Engineer: The target is an archaeal antitoxin SocA-like Panacea domain-containing protein: MYEKDIVAYLLRECGGLHPFHISRIVALLDMKYLEEKGKKLTEVDYQKTPYGFYSNKIPEILNELPVEKVEEEGYKYLKLKDDANLKIELPKEIEEKINELLDEICELSDEELNKRIIQSKYYQML

The starting nanobody, numbered sequentially along its chain, is: QVQLVESGGGLVQVGGSLRLSCVVSGSVFDLIIMGWYRQAPGKRREMVADIIGGVLTFYAGSVKGRFTISRDNAKKTSYLQMNNVKPEDTGVYYCRLEFLDDYWGQGTQVTVSS

Predicted structure:
Amino acid sequence: MYEKDIVAYLLRECGGLHPFHISRIVALLDMKYLEEKGKKLTEVDYQKTPYGFYSNKIPEILNELPVEKVEEEGYKYLKLKDDANLKIELPKEIEEKINELLDEICELSDEELNKRIIQSKYYQML
Amino acid sequence: QVQLVESGGGLVQVGGSLRLSCVVSGSVFDLIIMGWYRQAPGKRREMVADIIGGVLTFYAGSVKGRFTISRDNAKKTSYLQMNNVKPEDTGVYYCRLEFLDDYWGQGTQVTVSS
């Protein structure tokens, strides 16, 4: 429903993200909505794995966006192309929830972020 | 544990083709980024190609249009199709799996001869 706009919003607000982080942020947003409103925000499906979870949907969404890969001093991430002319249309409520989540997780390492997902009630239901 | 084993390397003539394979073993299902890197003697290891989720690909400028990365999740295998090879493609090719940690194969030699 909003999946493409959410991913584009994340890339714009963060200046670029590794696909690992994108998938985890979307999952955490869905978990927050499920806990608060009884249903997920997105239609993204997740499959449990020994090391966390997997979703084919996130790479498919990224393939529809004007992204480029950047490698800087050992950091690899995806960003929106500088000349991208994207119109991101999200309800203000969703934007506010995303910003709130980003504030909560901004200091987490990759391991801490993945651990939060693995320990969630939603992950246990998979 | 997680192991990556490359195969398909060898001698190939300039302008020829070669297909590299990387089989992932162990209990790994979450294959977020699979990639191929290469290293010539005395040089740094460089990225050749990455594939994310089976659809999103990135290539080094020097191989774009000549090399194709793909994956087969059922076989837990990544492929690098090398076409129209050049002498500068000579080197050891490494498979990489990017997950929480980096996993690397032991490498397979590709030698391009005239």
């Amino acid at each position: 429903m909003y999946e493409k706009d959410i991913v584009a919003y994340l890339l714009r607000e963060c200046g670029g993200l590794h696909p690992f982080h994108i998938s985890r942020i979307v999952a955490l947003l869905d978990m927050k909505y499920l806990e608060e409103k009884g249903k997920k925000l997105t239609e993204v499906d997740y499959q449990k794995t020994p090391y966390g979870f997997y979703s084919n949907k996130i790479p498919e969404i990224l393939n529809e966006l004007p992204v480029e890969k950047v490698e800087e001093e050992g950091y690899k991430y995806l960003k929106l192309k500088d000349d991208a002319n994207l119109k991101i249309e999200l309800p203000k409520e969703i934007e506010e929830k995303i910003n709130e989540l980003l504030d909560e997780i901004c200091e987490l390492s990759d391991e801490e972020l993945n651990k939060r997902i693995i320990q969630s009630k939603y992950y246990q239901m998979l | 544990q997680v192991q990556l084993v490359e195969s398909g390397g060898g001698l190939v003539q300039v302008g020829g083709s070669l297909r590299l394979s990387c089989v992932v073993s162990g209990s790994v299902f979450d294959l977020i980024i699979m990639g191929w890197y290469r290293q010539a003697p005395g040089k740094r290891r460089e990225m050749v190609a990455d594939i994310i989720g089976g659809v999103l690909t990135f290539y080094a400028g020097s191989v774009k249009g000549r090399f194709t990365i793909s994956r087969d999740n059922a076989k837990k295998t990544s492929y690098l199709q090398m076409n129209n090879v050049k002498p500068e493609d000579t080197g050891v090719y490494y498979c990489r799996l990017e997950f929480l940690d980096d996993y690397w194969g032991q490498g397979t030699q590709v030698t391009v001869s005239s």

Analyst: All structures and binding effects here are computed, not measured.

Engineer: Would Asp30 to Arg in CDR1, with Phe99 to Leu in CDR3, be predicted to help or hurt?

Analyst: Hurt. In the starting binder, Asp30 rests against target Thr49 and Phe99 against target Tyr51. The candidate has no reliable placement, so its contacts can't tell us which mutation matters.

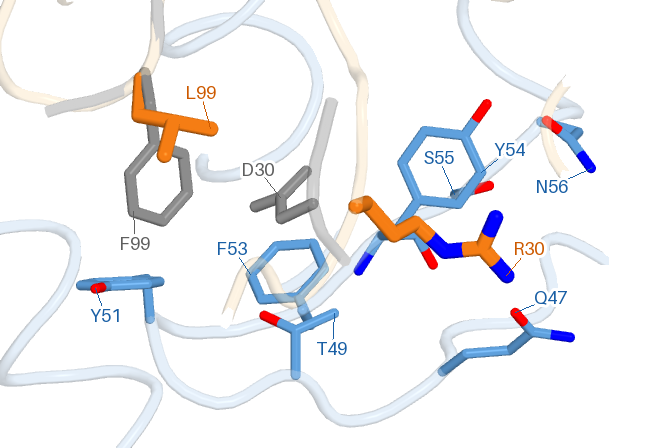
Asp30 to Arg and Phe99 to Leu, overlaid on the earlier pose near target Thr49 and Tyr51, with old side chains gray, new ones orange and target residues blue. Throughout, dashed lines are the polar contacts of just the one model drawn; the description keeps to bonds found in a majority of the models.

Engineer: Say whether Ile32 to Phe in CDR1, with Leu100 to Gly in CDR3, raises predicted binding.

Analyst: It does, and this becomes the running best. Ile32 only grazes target Pro19 and Phe20, whereas the new ring settles against Phe20, though binder Ile33 loses its hold on Pro19. Gly100 sheds a side chain that merely brushes the target. Either aromatic packing or added room could explain the gain.

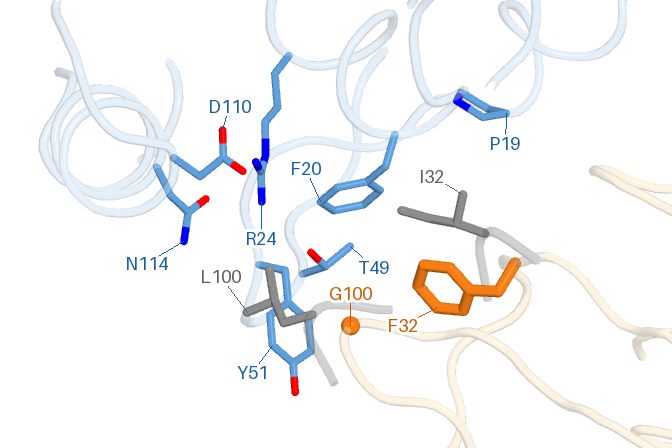
Ile32 to Phe and Leu100 to Gly, near target Pro19, Phe20 and Tyr51.

Engineer: Tag the prediction for Thr57 to Ile in CDR2, plus Asp101 to Pro and Asp102 to Glu in CDR3: better, worse or tie.

Analyst: Better, so all three carry forward. Pro101 lies against target Tyr51, which Asp101 hardly reaches. Glu102 forms a new salt bridge with target Lys76, plausibly because it is a carbon longer than Asp. Neither residue at binder position 57 keeps in contact with the target.

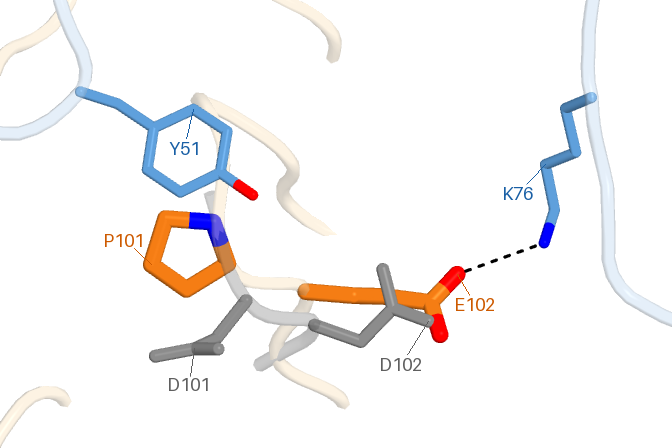
Asp101 to Pro and Asp102 to Glu, with target Tyr51 and Lys76.

Engineer: Describe the change in predicted affinity from Phe29 to Gln in CDR1, with Gly100 to Val.

Analyst: It falls sharply. Phe29 has no lasting contact in the running best, and Gln29 just skims target Gln47. Val100 meets target Tyr51 more fully than glycine does, so the contacts don't explain the drop. A branched residue might strain the loop.

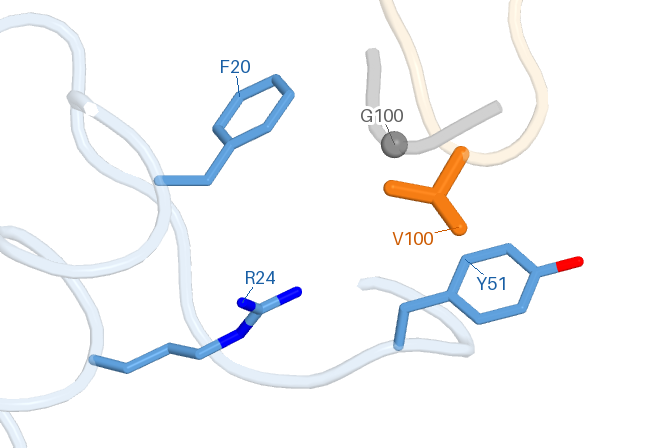
Gly100 to Val, near target Phe20, Arg24 and Tyr51.

Engineer: Do Ile52 to Leu and Phe58 to Tyr in CDR2, with Glu102 to Val, improve predicted binding?

Analyst: No, they make it much worse, and the binder's position becomes uncertain. Ile52 normally sits against target Pro19 and Pro59, while Phe58 covers target Val67, Glu68, Lys69 and Leu78. Both fits may be sensitive to shape, and valine cannot keep the salt bridge to target Lys76.

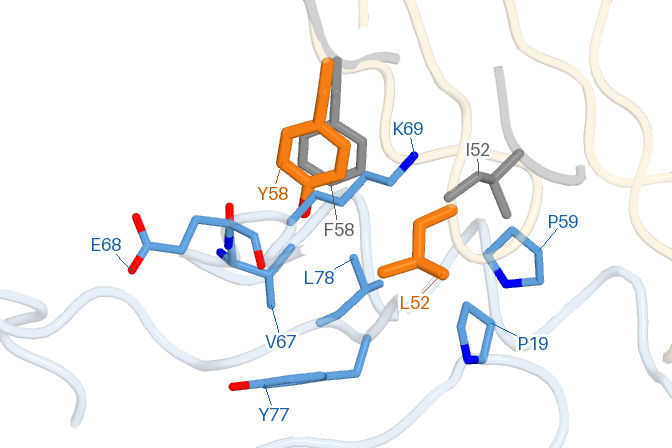
Phe58 to Tyr and Ile52 to Leu, overlaid on the earlier pose near target Pro19, Pro59, Val67 and Leu78.

Engineer: Are Leu31 to Arg in CDR1 and Gly53 to Ser in CDR2 expected to help or hurt?

Analyst: Hurt, badly, with no dependable binding arrangement. In the running best, Leu31 makes no consistent contact and Gly53 lies just beside target Pro59. There may be little room for a side chain there, although the added charge could also be responsible.

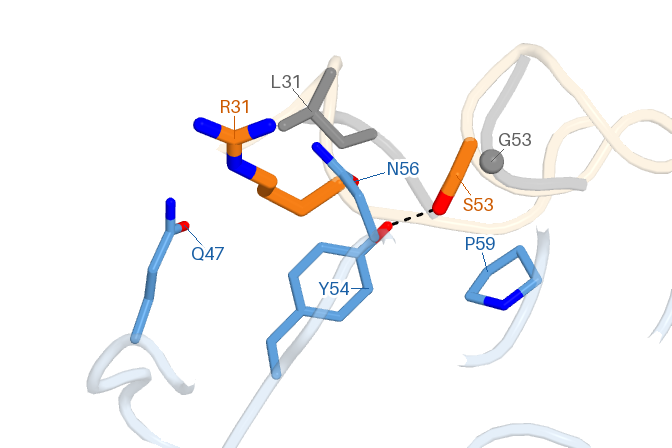
Leu31 to Arg and Gly53 to Ser, near target Tyr54, Asn56 and Pro59.

Engineer: Say whether Phe29 to His, with Leu56 to Ile in CDR2, raises predicted binding.

Analyst: It doesn't; it lowers it greatly, leaving the placement unresolved. Phe29 has no regular partner, but Leu56 nestles against Leu62 and Asn63 on a target helix. Isoleucine branches closer to the backbone and may fit that spot less well.

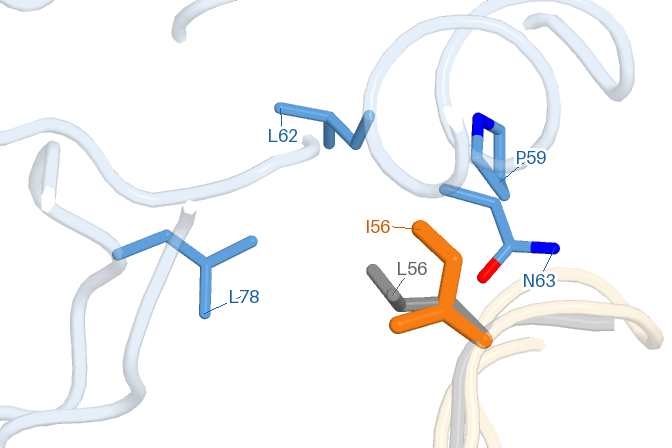
Leu56 to Ile, overlaid on the earlier pose near target Pro59, Leu62 and Asn63.

Engineer: Is Phe32 to Ile, with Ile57 to Lys and Glu102 to Asp, predicted to be better, worse or a tie?

Analyst: Far worse. Ile32 keeps target Phe20 but gives up Tyr54, and Lys57 finds no partner. The shorter Asp102 loses the bridge to target Lys76. Binder Tyr37 and Glu98 pick up that lysine, apparently without compensating, while binder Phe58 slips off target Val67.

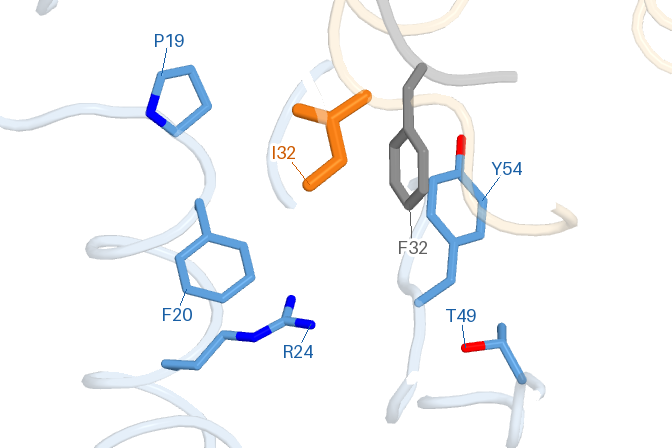
Phe32 to Ile, near target Phe20 and Tyr54.

Engineer: What happens to predicted affinity with Ile33 to Thr in CDR1 and Phe58 to Leu?

Analyst: It falls steeply, and no trustworthy complex emerges. Ile33 has only a glancing contact with target His18, whereas Phe58 spreads across the target's strands at Val67, Glu68, Lys69 and Leu78. Losing that broad ring is a plausible cause, though the polar threonine may contribute.

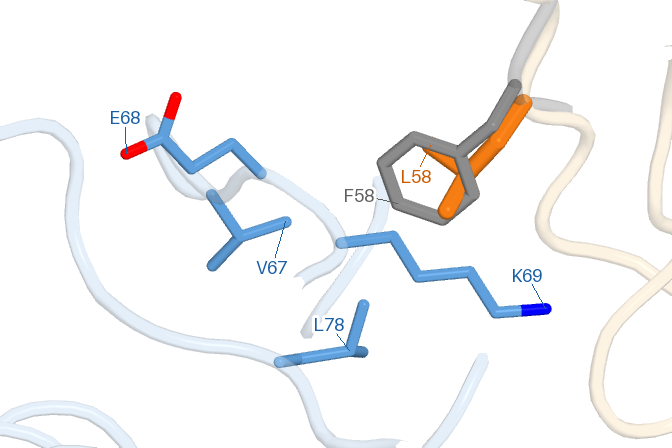
Phe58 to Leu, with target Val67, Glu68, Lys69 and Leu78.

Engineer: Does Phe32 to Ile, with Phe99 to Leu, improve predicted binding?

Analyst: Yes, making this the running best. Here Ile32 holds both target Phe20 and Tyr54, as the ring does. Leu99 lightly touches target Phe20 and Tyr51, where Phe99 only brushes Tyr51. Such small differences hardly explain the gain. Each mutation also appears in an earlier losing candidate, which suggests that its companions matter.

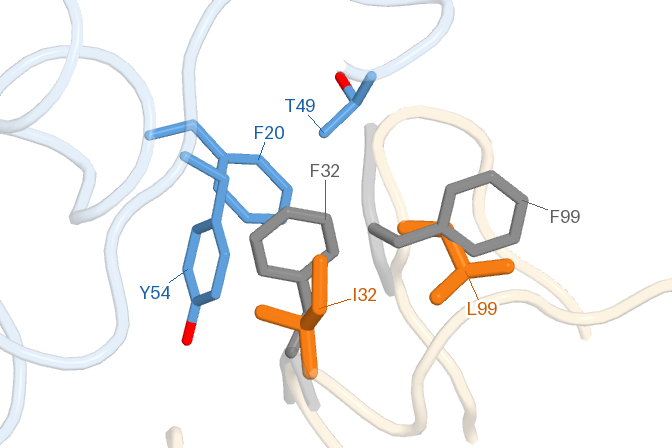
Phe32 to Ile and Phe99 to Leu, near target Phe20, Thr49 and Tyr54.

Engineer: Would Ile52 to Asn and Gly53 to Thr help or hurt the modelled interaction?

Analyst: Hurt, severely, and the binder cannot be placed with confidence. Asparagine puts a polar group where Ile52 meets the nonpolar rings of target Pro19 and Pro59. Threonine adds bulk where Gly53 skirts target Tyr54, Asn56 and Pro59. Either could disturb the fit.

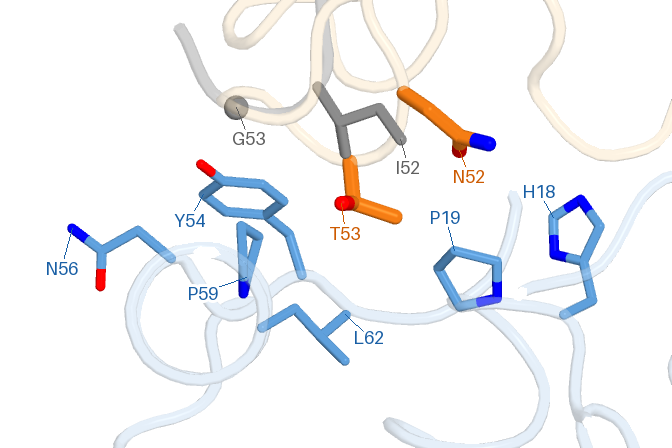
Ile52 to Asn and Gly53 to Thr, near target Pro19, Tyr54, Asn56 and Pro59.

Engineer: Say whether Asp30 to Asn, with Gly53 to Leu, raises predicted binding.

Analyst: It doesn't; it drops a long way, again without a credible placement. Asp30 lies at the edge of target Tyr54 and Asn56, close to binder Gly53. Serine, threonine and leucine at 53 all accompany large losses, suggesting a need for glycine's small size or flexibility, though none is tried alone.

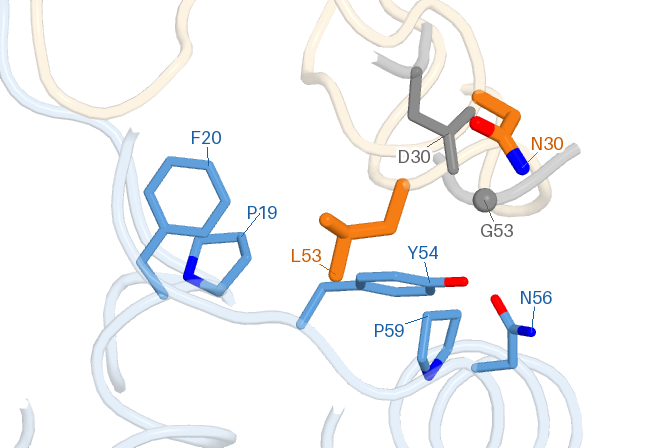
Gly53 to Leu and Asp30 to Asn, near target Tyr54, Asn56 and Pro59.

Engineer: Tag the prediction for Phe29 to Glu, with Arg96 to Leu in CDR3: better, worse or tie.

Analyst: Better, and both join the running best. Arg96 holds a positive charge near target Lys69 and Lys76, so neutral leucine probably relieves repulsion, and binder Glu98 now bridges to Lys76. Glu29 gives up the ring's contacts with target Thr49 and Pro50. Meanwhile, binder Asp30 gains a hydrogen bond to target Tyr54, and binder Leu99 closes onto target Tyr51. Neither mutation can take sole credit.

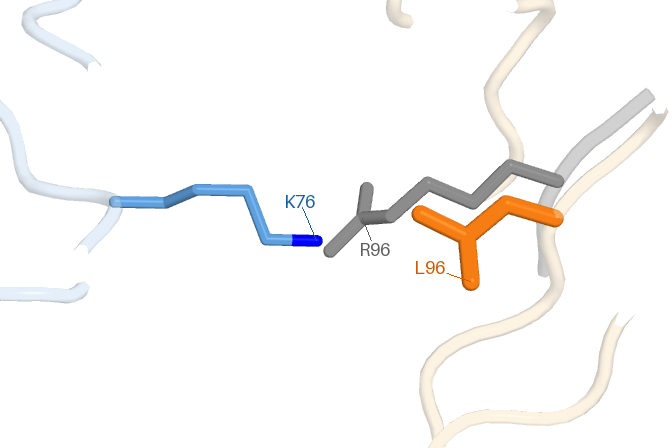
Arg96 to Leu, beside target Lys76.

Engineer: Describe the change in predicted affinity from Asp30 to Arg, with Phe58 to Leu.

Analyst: It falls. Arg30 loses the hydrogen bond to target Tyr54 and scarcely touches that ring. Leu58 only skims target Val67, Lys69 and Leu78, which phenylalanine covers well. The bridge from binder Glu98 to target Lys76 also disappears, although binder Tyr37 gains contacts with both lysines.

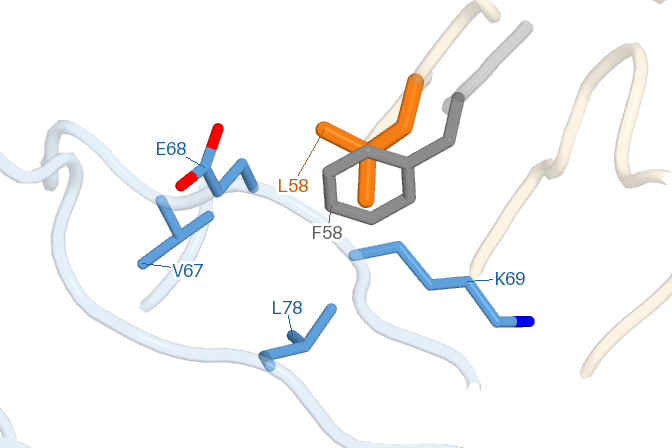
Phe58 to Leu, against target Val67, Glu68, Lys69 and Leu78.

Engineer: Do Leu99 to Phe and Gly100 to Leu improve predicted binding?

Analyst: No, they make it worse. Phe99 keeps leucine's contact with target Tyr51, but Leu100 only grazes target Arg24 and Tyr51, and binder Pro101 loses its seat on that tyrosine. The extra bulk may shift the loop.

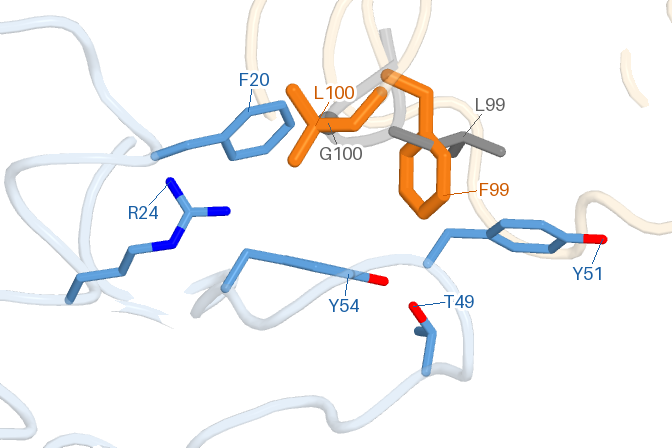
Leu99 to Phe and Gly100 to Leu, near target Phe20, Arg24 and Tyr51.

Engineer: Are Ile33 to Leu and Leu99 to Met predicted to help or hurt?

Analyst: Hurt. Ile33 sits firmly against target Phe20, and Leu99 against target Tyr51, but both replacements make only faint contact. Binder Asp30 also loses its hydrogen bond to target Tyr54. Shape seems to matter here, since both residues stay hydrophobic.

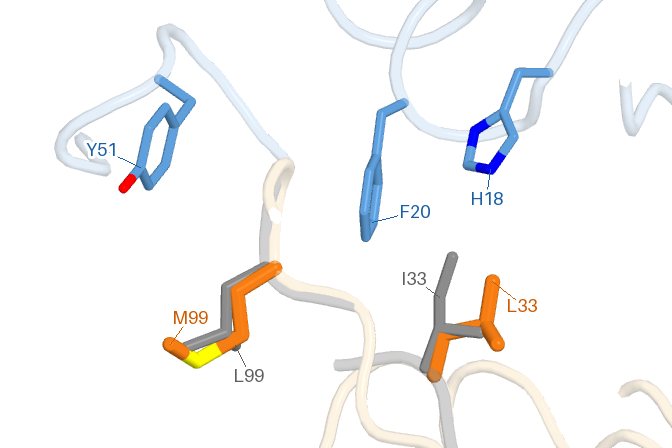
Leu99 to Met and Ile33 to Leu, near target His18, Phe20 and Tyr51.

Engineer: Say whether Asp30 to Gly, Leu56 to Ile and Pro101 to Thr together raise predicted binding.

Analyst: They don't; they lower it sharply. Gly30 cannot keep the side-chain hydrogen bond to target Tyr54, and Thr101 leaves target Tyr51. Ile56 retains target Leu62 and Asn63 and adds Pro59, but binder Ile52 loses that proline. Binder Ile32 also comes away from target Phe20 and Tyr54, suggesting a wider rearrangement.

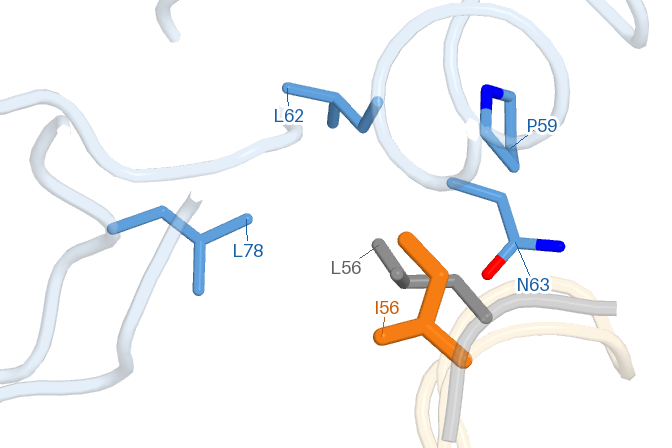
Leu56 to Ile, with target Pro59, Leu62 and Asn63.

Engineer: Is Asp30 to Gly, with Leu99 to Phe, predicted to be better, worse or a tie?

Analyst: Far worse. Phe99 still meets target Tyr51, but binder Tyr103 loses its hydrogen bond to it. With Gly30, the bond to target Tyr54 goes, and binder Ile32 again leaves target Phe20 and Tyr54 as binder Leu31 moves onto Phe20. Both Gly30 candidates shift this way, so Asp30 may hold CDR1 in position.

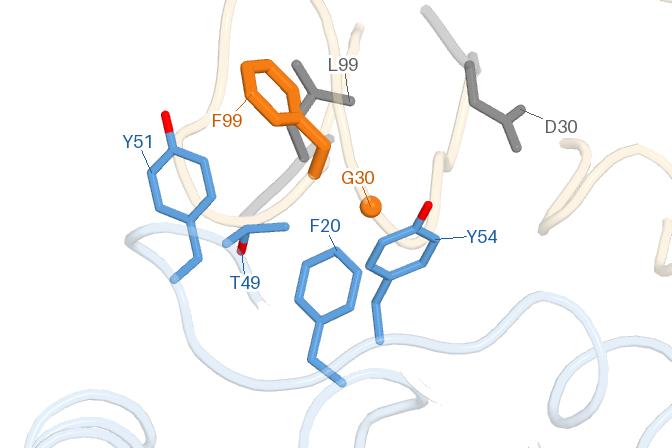
Asp30 to Gly and Leu99 to Phe, with the old binder overlaid on the new pose near target Phe20, Tyr51 and Tyr54.

Engineer: Which design is best overall?

Analyst: The running best established by Phe29 to Glu and Arg96 to Leu. It also carries Ile57, Leu99, Gly100, Pro101 and Glu102, with position 32 back at Ile. It is predicted to bind far better than the start, with a confidently modelled interface: QVQLVESGGGLVQVGGSLRLSCVVSGSVEDLIIMGWYRQAPGKRREMVADIIGGVLIFYAGSVKGRFTISRDNAKKTSYLQMNNVKPEDTGVYYCLLELGPEYWGQGTQVTVSS

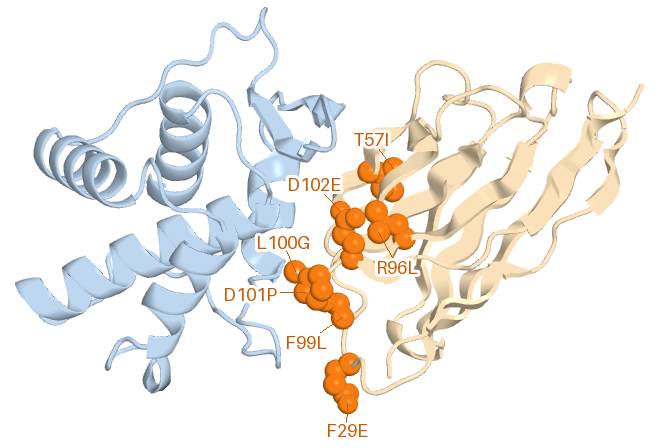
The whole final complex, target pale blue and binder pale orange, with side chains that differ from the start as orange spheres.

Engineer: What does this target want from a binder?

Analyst: The predictions favor closely fitting hydrophobic side chains. In CDR2, binder Ile52 meets target Pro19 and Pro59, Val55 meets Pro59 and Glu60, Leu56 meets Leu62 and Asn63, and Phe58 covers the strand patch around Val67 and Leu78. In CDR1, binder Ile32 and Ile33 engage target Phe20, while binder Asp30 hydrogen-bonds to target Tyr54. In CDR3, binder Leu99, Pro101 and Tyr103 gather around target Tyr51.

Near the target's lysines, the predictions favor acids with enough reach: binder Asp50 for Lys69, and binder Glu98 and Glu102 for Lys76, with a neutral residue at binder position 96.

They disfavor positive charge beside those lysines, side chains at binder positions 53 and 100, replacing Asp30 or Phe58, and shortening Glu102. Even similar hydrophobic swaps often accompany predicted losses. Since every candidate combines mutations, each single-position preference remains an inference.